User: Which surface does this nanobody cover? Its target is ribosomal RNA large subunit methyltransferase H from an Oscillospiraceae bacterium.

Target: MIKIRLICMGKLKEPFWRAACSEYEKRLRPFCSLSFLELPESRLPAAPSQKQILRALEEEGRRILRAASGAVLAALCIEGERISSEQLAERIGGLAARGVGPIAFAVGSSYGLSGEVKRKADFRLSLSPMTFPHQLARVMLCEQLYRSFEILGHGKYHK

Starting nanobody: QVQLQESGGGLVQAGGSLRLSCAASRSISNFFMLNWYRQPPGMQRELVATILRIGALLYADSVKGRFTISRDRARNTVYLQMNSLKPEDTGVYYCNAIILIESEGAYKSYWGQGTQVTVSS

Predicted starting complex, target first:
């Protein structure tokens, strides 16, 4: 069974977002071993400077890379590749078929991901050119994972 | 492009009921999220209810047990049944859809124009 890690900066603060992610976790259970890794955000003052933001992202990035150890890493970022759901499914399926270890997806804080995480990631993925709250982005990622396994499991190739 | 049009708002006394409708210009079967938001007078827009593509129904705590979101795929319409209405439910109610646009590999957000709901005491 393929292992997937969702590496996310911070906790979901609203019961609404927690319920949404919980529902996807239940639906994904037949297809993969899914784990949510909620990592602590670095502290920032109310009006942080650019230097403070960059340092916080660097600290968060080191935690992300540690949590992604031994996994193929996909970084979620606006500048990432936008691909179809079928193309994402093919990538996940291809990694699983080759016996590649866990696949990790990294979702940054409200300020995003560090440059180091983006550079070291095996690929970069964009869900939209628009900015969404990072809690909603987490739910969108769950939907894309579920859709990928629906595509792989329904055998669209024999139609 | 998707167009969303709300209807069913109006004036109702506290304790009353209304049913809001949101008609979509194309099939809603594969929309990622179908949402109702509301904007009370002088306040920020807030999420009220959601249907996820996978079928989950989610509600804000303030409306649980009183409001029910549903959809009719044949009519491409989303509903919000609002029972036991309170003056604090007063506001403009907006339909919202978040849709994966496969040709762009991206999610997009679409909004209706809104429908006024006024609950008198």
């Amino acid at each position: 069974m393929i292992k997937i890690r969702l590496i996310c900066m911070g906790k979901l603060k609203e019961p609404f977002w927690r319920a949404a992610c919980s529902e996807y976790e239940k639906r994904l259970r037949p297809f993969c071993s899914l784990s949510f890794l909620e990592l602590p955000e670095s502290r920032l003052p109310a009006a942080p400077s650019q230097k403070q933001i960059l340092r916080a992202l660097e600290e968060e990035g080191r935690r992300i890379l540690r949590a992604a150890s031994g996994a193929v890493l996909a970084a979620l970022c606006i500048e990432g590749e936008r691909i179809s759901s079928e193309q994402l499914a093919e990538r996940i399926g291809g990694l699983a078929a080759r016996g590649v270890g866990p696949i990790a997806f990294a979702v940054g804080s409200s300020y995003g991901l560090s440059g180091e995480v983006k550079r070291k990631a095996d690929f970069r993925l964009s869900l939209s050119p628009m900015t969404f709250p990072h809690q909603l982005a987490r739910v969108m990622l769950c939907e894309q994972l579920y859709r990928s396994f629906e595509i792989l499991g329904h055998g669209k190739y024999h139609k | 492009q998707v167009q969303l049009q709300e209807s069913g708002g109006g004036l109702v006394q506290a304790g009353g009921s209304l049913r809001l409708s949101c008609a979509a210009s194309r099939s809603i079967s594969n929309f990622f999220m179908l949402n109702w938001y509301r904007q009370p007078p002088g306040m920020q827009r807030e999420l009220v209810a959601t249907i996820l593509r996978i079928g989950a129904l989610l509600y804000a705590d303030s409306v649980k047990g009183r409001f029910t979101i549903s959809r009719d795929r044949a009519r491409n319409t989303v509903y919000l049944q609002m029972n036991s209405l309170k003056p604090e439910d007063t506001g403009v109610y907006y339909c919202n859809a978040i849709i994966l646009i496969e040709s762009e590999g991206a999610y997009k957000s679409y909004w209706g124009q809104g429908t006024q709901v006024t609950v008198s005491s």

Advisor: It covers two helical stretches of the target, around Phe16 to Arg27 and Leu136 to Arg147, and nearby loops. The binder's CDR2 lies on the first stretch and CDR1 on the second, while CDR3 reaches from the second toward target Ser85 and Leu127. Numbering is sequential along each chain, without an antibody scheme. All structures and binding outcomes here are computational estimates, and none has been measured.

User: What does the first step, L58A+E104D, do?

Advisor: It is expected to make little difference. In CDR2, Leu58 rests against target Phe16 and Ala20, and the shorter alanine keeps only Phe16. In CDR3, Glu104 grazes target Arg82, whereas Asp104 hydrogen-bonds to it through its backbone. These and other gains and losses may cancel. The starting sequence remains the working design.

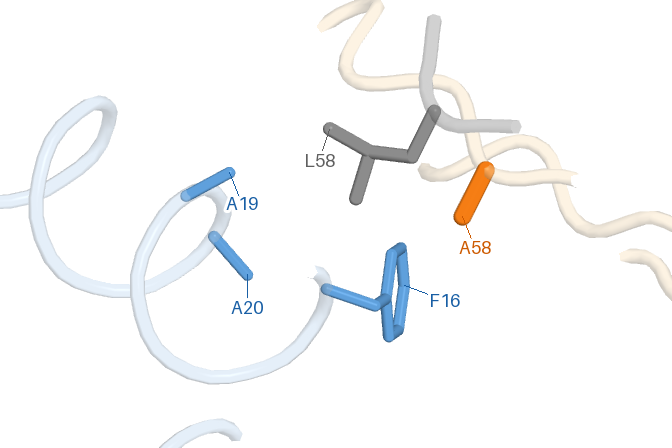
L58A beside target Phe16, Ala19 and Ala20, with the old side chain gray, the new one orange and target residues blue. Here and below, any dashes link polar atoms that lie close in one sampled model; the description keeps to bonds found in a majority of the models.

User: What about F32Y+I98R?

Advisor: The pair is expected to hurt badly. Phe32 in CDR1 sits against target Val139, Met140 and Glu143, and Ile98 in CDR3 brushes Leu136 and Met140. The variant has no reliable predicted placement. Both substitutions bring polar groups to a largely hydrophobic patch, but this step cannot separate their effects.

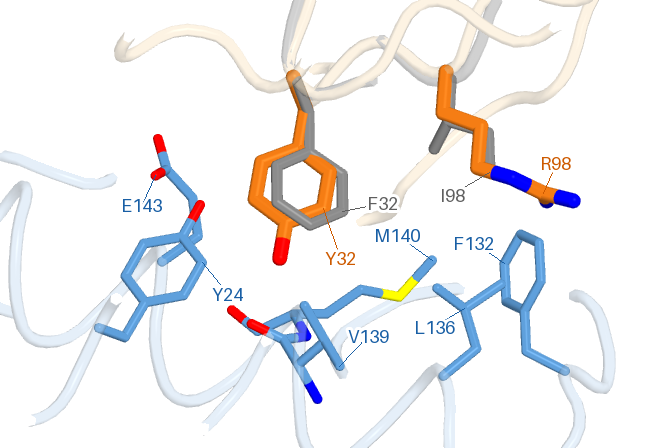
F32Y+I98R laid onto the earlier pose, near target Leu136, Val139 and Met140.

User: And F32Y alone?

Advisor: That too is expected to hurt greatly, and again the binder cannot be placed with confidence. Tyrosine adds only a hydroxyl, so the space by target Val139 and Met140 probably lacks either room or a hydrogen-bond partner for it.

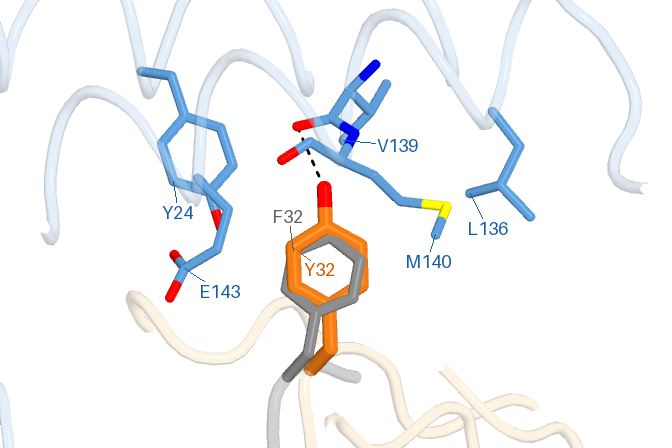
F32Y among target Tyr24, Leu136, Val139, Met140 and Glu143.

User: How does E102V fare?

Advisor: It is expected to hurt severely. Glu102 in CDR3 hydrogen-bonds to the side chain and backbone of target Ser85. Valine's side chain can do neither, and its branching may suit the loop poorly, though there is no dependable pose to check this against.

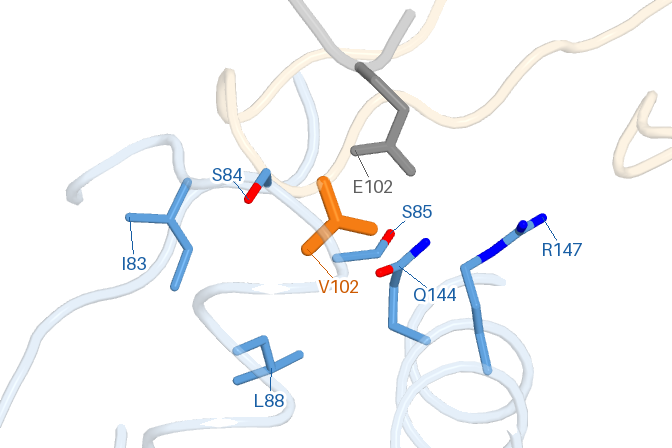
E102V laid onto the earlier pose, near target Ser84, Ser85 and Arg147.

User: What happens with E102P+S109G?

Advisor: These substitutions are expected to help. Pro102 exchanges glutamate's hydrogen bonds for a backbone-to-backbone bond with target Ser85 and leans on His158. Its ring may also steady the loop in a way valine cannot. Ser109, also in CDR3, has no stable contact, and Gly109 only skims target Phe132. This step alone cannot divide the credit, and both enter the working design.

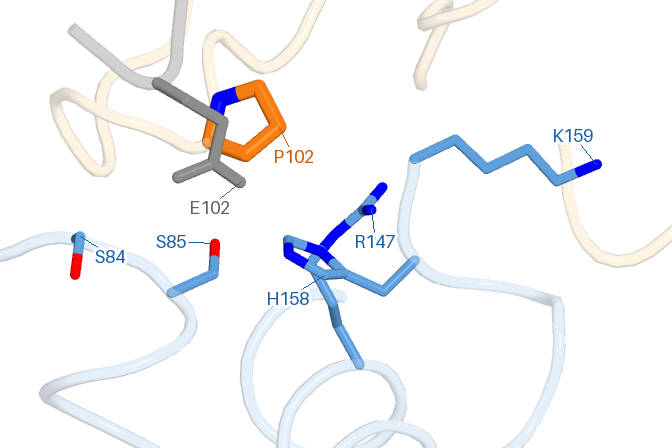
E102P beside target Ser85, Arg147 and His158.

User: From there, what does G105P do?

Advisor: This proline is expected to hurt a great deal. Gly105 in CDR3 uses its backbone to hydrogen-bond with target Gln144 and the backbone of Ile83. Proline rests against Arg82 and Ile83 but loses those bonds, plausibly because it has no amide hydrogen and restricts the turn. Gly105 stays.

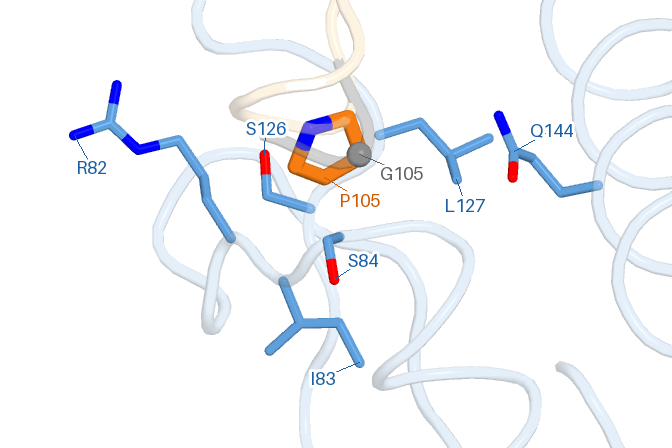
G105P beside target Arg82, Ile83 and Gln144.

User: What if P102E restores the glutamate?

Advisor: Reverting is expected to hurt strongly. Glutamate regains its bonds to target Ser85, but gives up the His158 contact and lies near the negative charge of Glu86. Binder Leu100 also loses target Gln144. Since Gly109 is unchanged, this isolates the value of Pro102, which is kept.

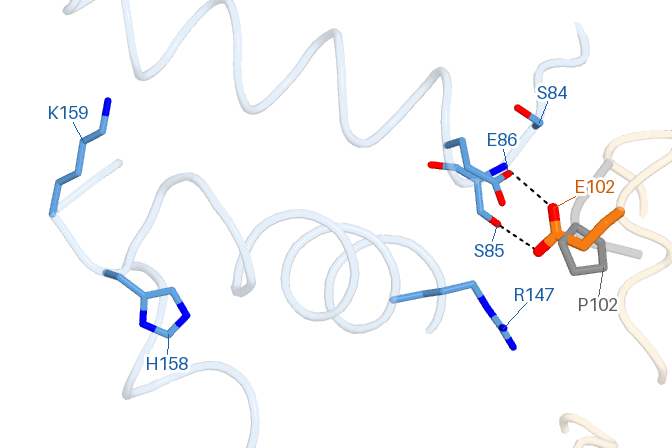
P102E beside target Ser85, Glu86 and His158.

User: How about I54W+A106W?

Advisor: Together they are expected to hurt badly. Ile54 in CDR2 nestles among target Glu23, Tyr24, Arg27, Tyr146 and Tyr157, while Ala106 in CDR3 lightly meets Leu127 through Pro129. No trustworthy pose emerges with the tryptophans. Either could be too bulky.

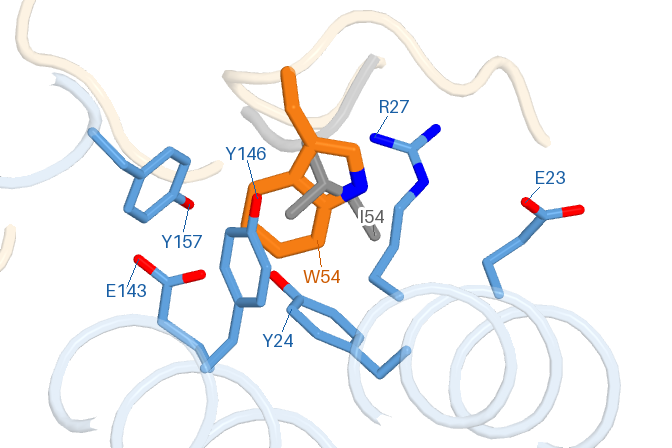
I54W laid onto the earlier pose, among target Tyr24, Arg27, Tyr146 and Tyr157.

User: What does K108Y do?

Advisor: It is expected to help. Lys108 in CDR3 has no lasting partner, but tyrosine lies against target Pro129 and Met130. An aromatic face suits these nonpolar side chains and probably extends the buried surface. Tyr108 joins Pro102 and Gly109 in the working design.

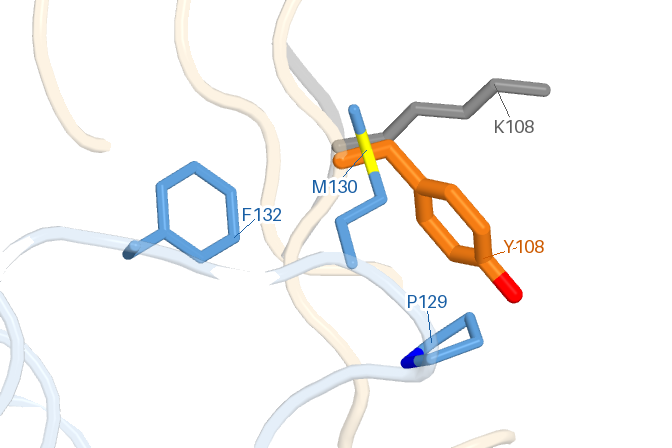
K108Y beside target Pro129, Met130 and Phe132.

User: And L100D?

Advisor: Aspartate here is expected to hurt greatly. Leu100 in CDR3 lies against target Gln144 and Arg147. Asp100 forms a salt bridge with Arg147, but also approaches the like charge of Glu143. Repulsion and lost packing seem to outweigh the bridge, so leucine stays.

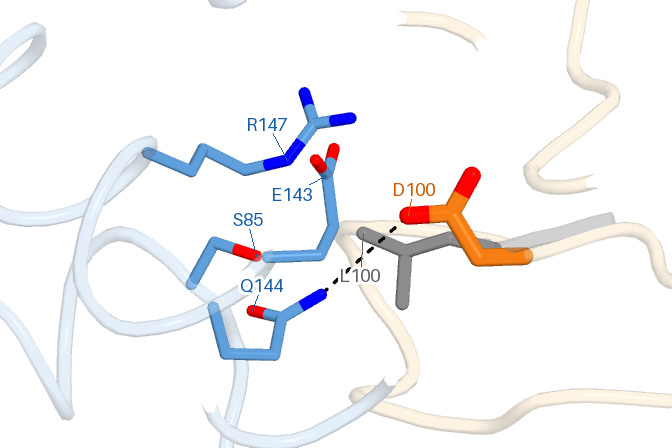
L100D beside target Glu143, Gln144 and Arg147.

User: What comes of I54R+E104D?

Advisor: This step is expected to hurt severely, and leaves the binder's placement uncertain. Arginine would bring a long, positive side chain into Ile54's site beside target Arg27. Glu104 only skirts target Arg82 through Ser84, and E104D appears in the earlier neutral pair, so I54R is the likelier cause, though it is not isolated.

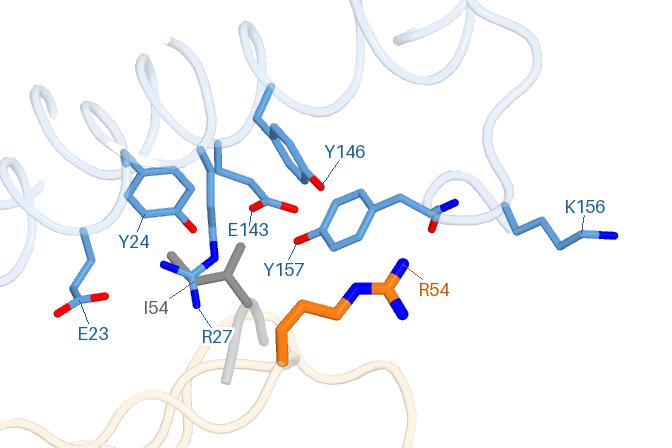
I54R laid onto the earlier pose, among target Glu23, Tyr24, Arg27 and Tyr146.

User: What is the outcome of Y59W?

Advisor: Predicted binding is about the same. At this CDR2 position, either ring makes only glancing contact with target Phe16, so the extra bulk apparently goes unused. The working design keeps Tyr59.

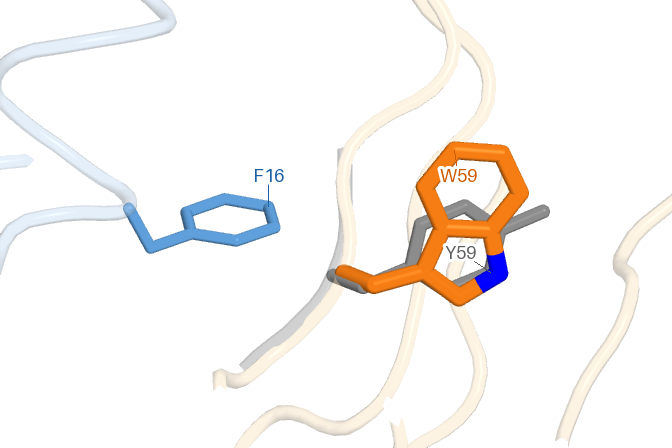
Y59W beside target Phe16.

User: How does F32K+G109I turn out?

Advisor: The combination is expected to hurt heavily. Lysine puts a charge where Phe32 covers target Leu136, Val139 and Met140, and isoleucine adds bulk where Gly109 just reaches Met130 and Phe132. Either might be responsible, and no credible pose is available to tell.

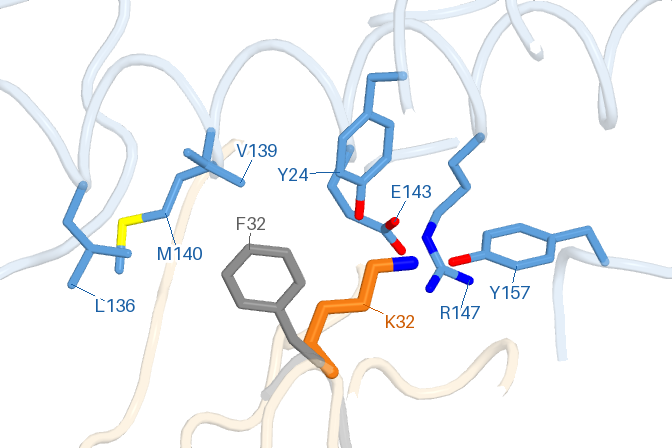
F32K laid onto the earlier pose, near target Leu136, Val139, Met140 and Glu143.

User: What about I54Y?

Advisor: By itself it is expected to hurt badly, with no reliable placement. Isoleucine fits among target Tyr24, Tyr146 and their neighbours, where tyrosine may be too large. A size limit would also fit the tryptophan and arginine variants.

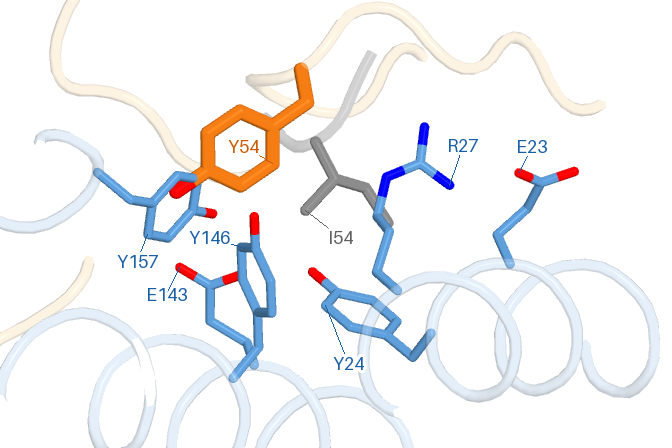
I54Y laid onto the earlier pose, among target Tyr24, Arg27, Tyr146 and Tyr157.

User: And Y108L?

Advisor: Leucine is expected to hurt a great deal. It keeps tyrosine's contact with target Met130 but loses Pro129. Hydrophobicity alone therefore seems insufficient, and a broad ring spanning both may be what counts. Tyr108 stays.

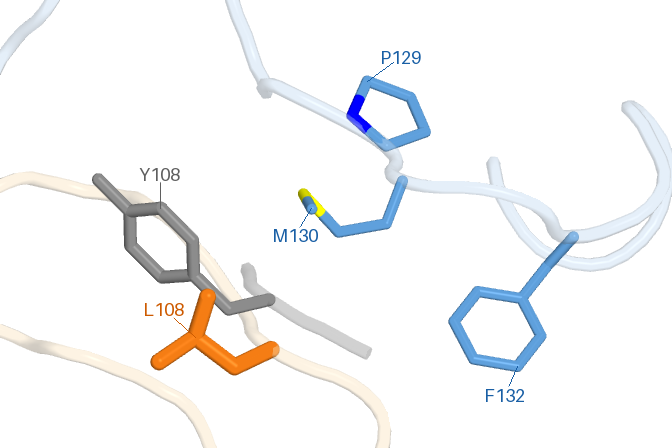
Y108L beside target Pro129, Met130 and Phe132.

User: What does Y107M do?

Advisor: It is expected to be roughly neutral. Methionine loses this CDR3 tyrosine's packing against target Leu127 and Phe132 and its hydrogen bond to the Met140 backbone. However, it still lies against Met140 and Gln144, adds Glu143, and keeps the backbone bonds to Leu127 and Ser128. Those bonds and a filled space may matter more than the ring. The working design retains Tyr107.

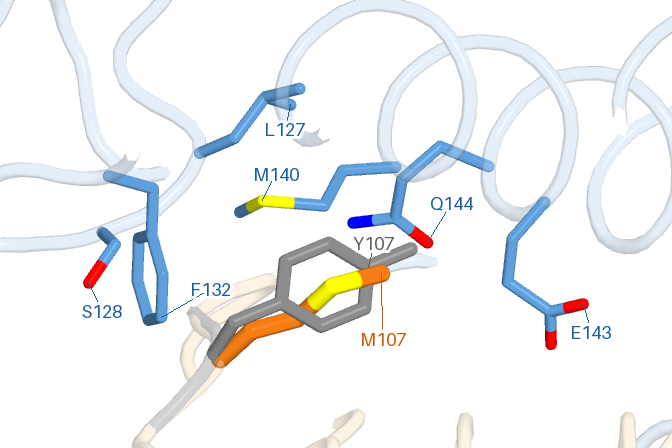
Y107M among target Leu127, Ser128, Phe132, Met140 and Gln144.

User: How about G109R?

Advisor: This substitution is expected to hurt severely. Gly109 has only faint contact with target Met130 and Phe132, and the arginine variant cannot be positioned confidently. The contacts do not settle why, but a long, charged side chain may crowd a nonpolar spot that accommodates glycine or serine.

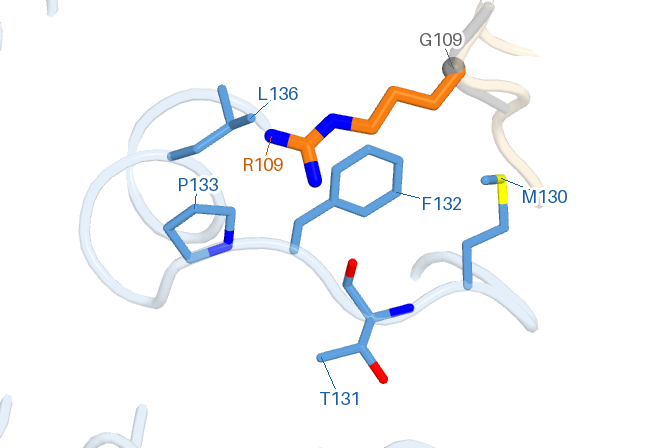
G109R laid onto the earlier pose, near target Met130, Phe132 and Leu136.

User: Which design is best overall?

Advisor: The working design with E102P+K108Y+S109G. It is predicted to bind far better than the start, with a confidently modelled interface.

Final nanobody: QVQLQESGGGLVQAGGSLRLSCAASRSISNFFMLNWYRQPPGMQRELVATILRIGALLYADSVKGRFTISRDRARNTVYLQMNSLKPEDTGVYYCNAIILIPSEGAYYGYWGQGTQVTVSS

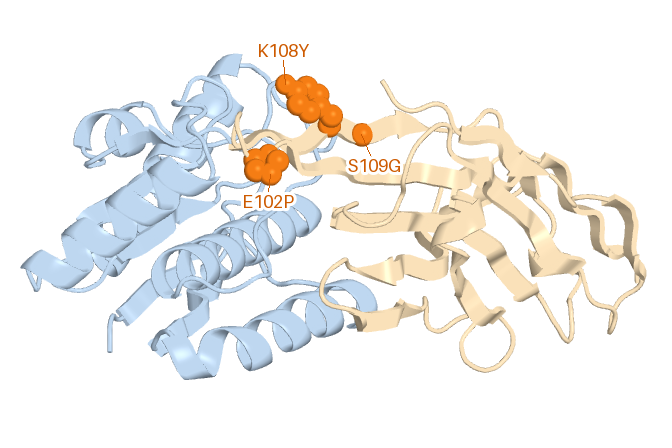
The whole final complex, with the target pale blue, the binder pale orange and E102P+K108Y+S109G as orange spheres.

User: What does this target want from a binder?

Advisor: The predictions favor closely fitted, mostly nonpolar side chains on the helices. Binder Phe32 suits the patch at target Val139 and Met140, Ile54 the site by Tyr24 and Tyr146, and Leu100 the surface of Gln144 and Arg147. Binder Leu47, Thr50 and Leu58 cover target Phe16, though their individual importance is not established.

In CDR3, they favor backbone hydrogen bonds: binder Pro102 with target Ser85, Gly105 with Ile83, and tyrosine or methionine at 107 with Leu127. Tyrosine at binder position 108 adds a ring across target Pro129 and Met130, and position 109 appears best kept small.

On the binder, they argue against even an added hydroxyl at 32, larger residues at 54, aspartate at 100, valine or glutamate at 102, proline at 105, leucine at 108 and arginine at 109. A new charge needs checking against all its neighbours, since a salt bridge here can come with weaker predicted binding.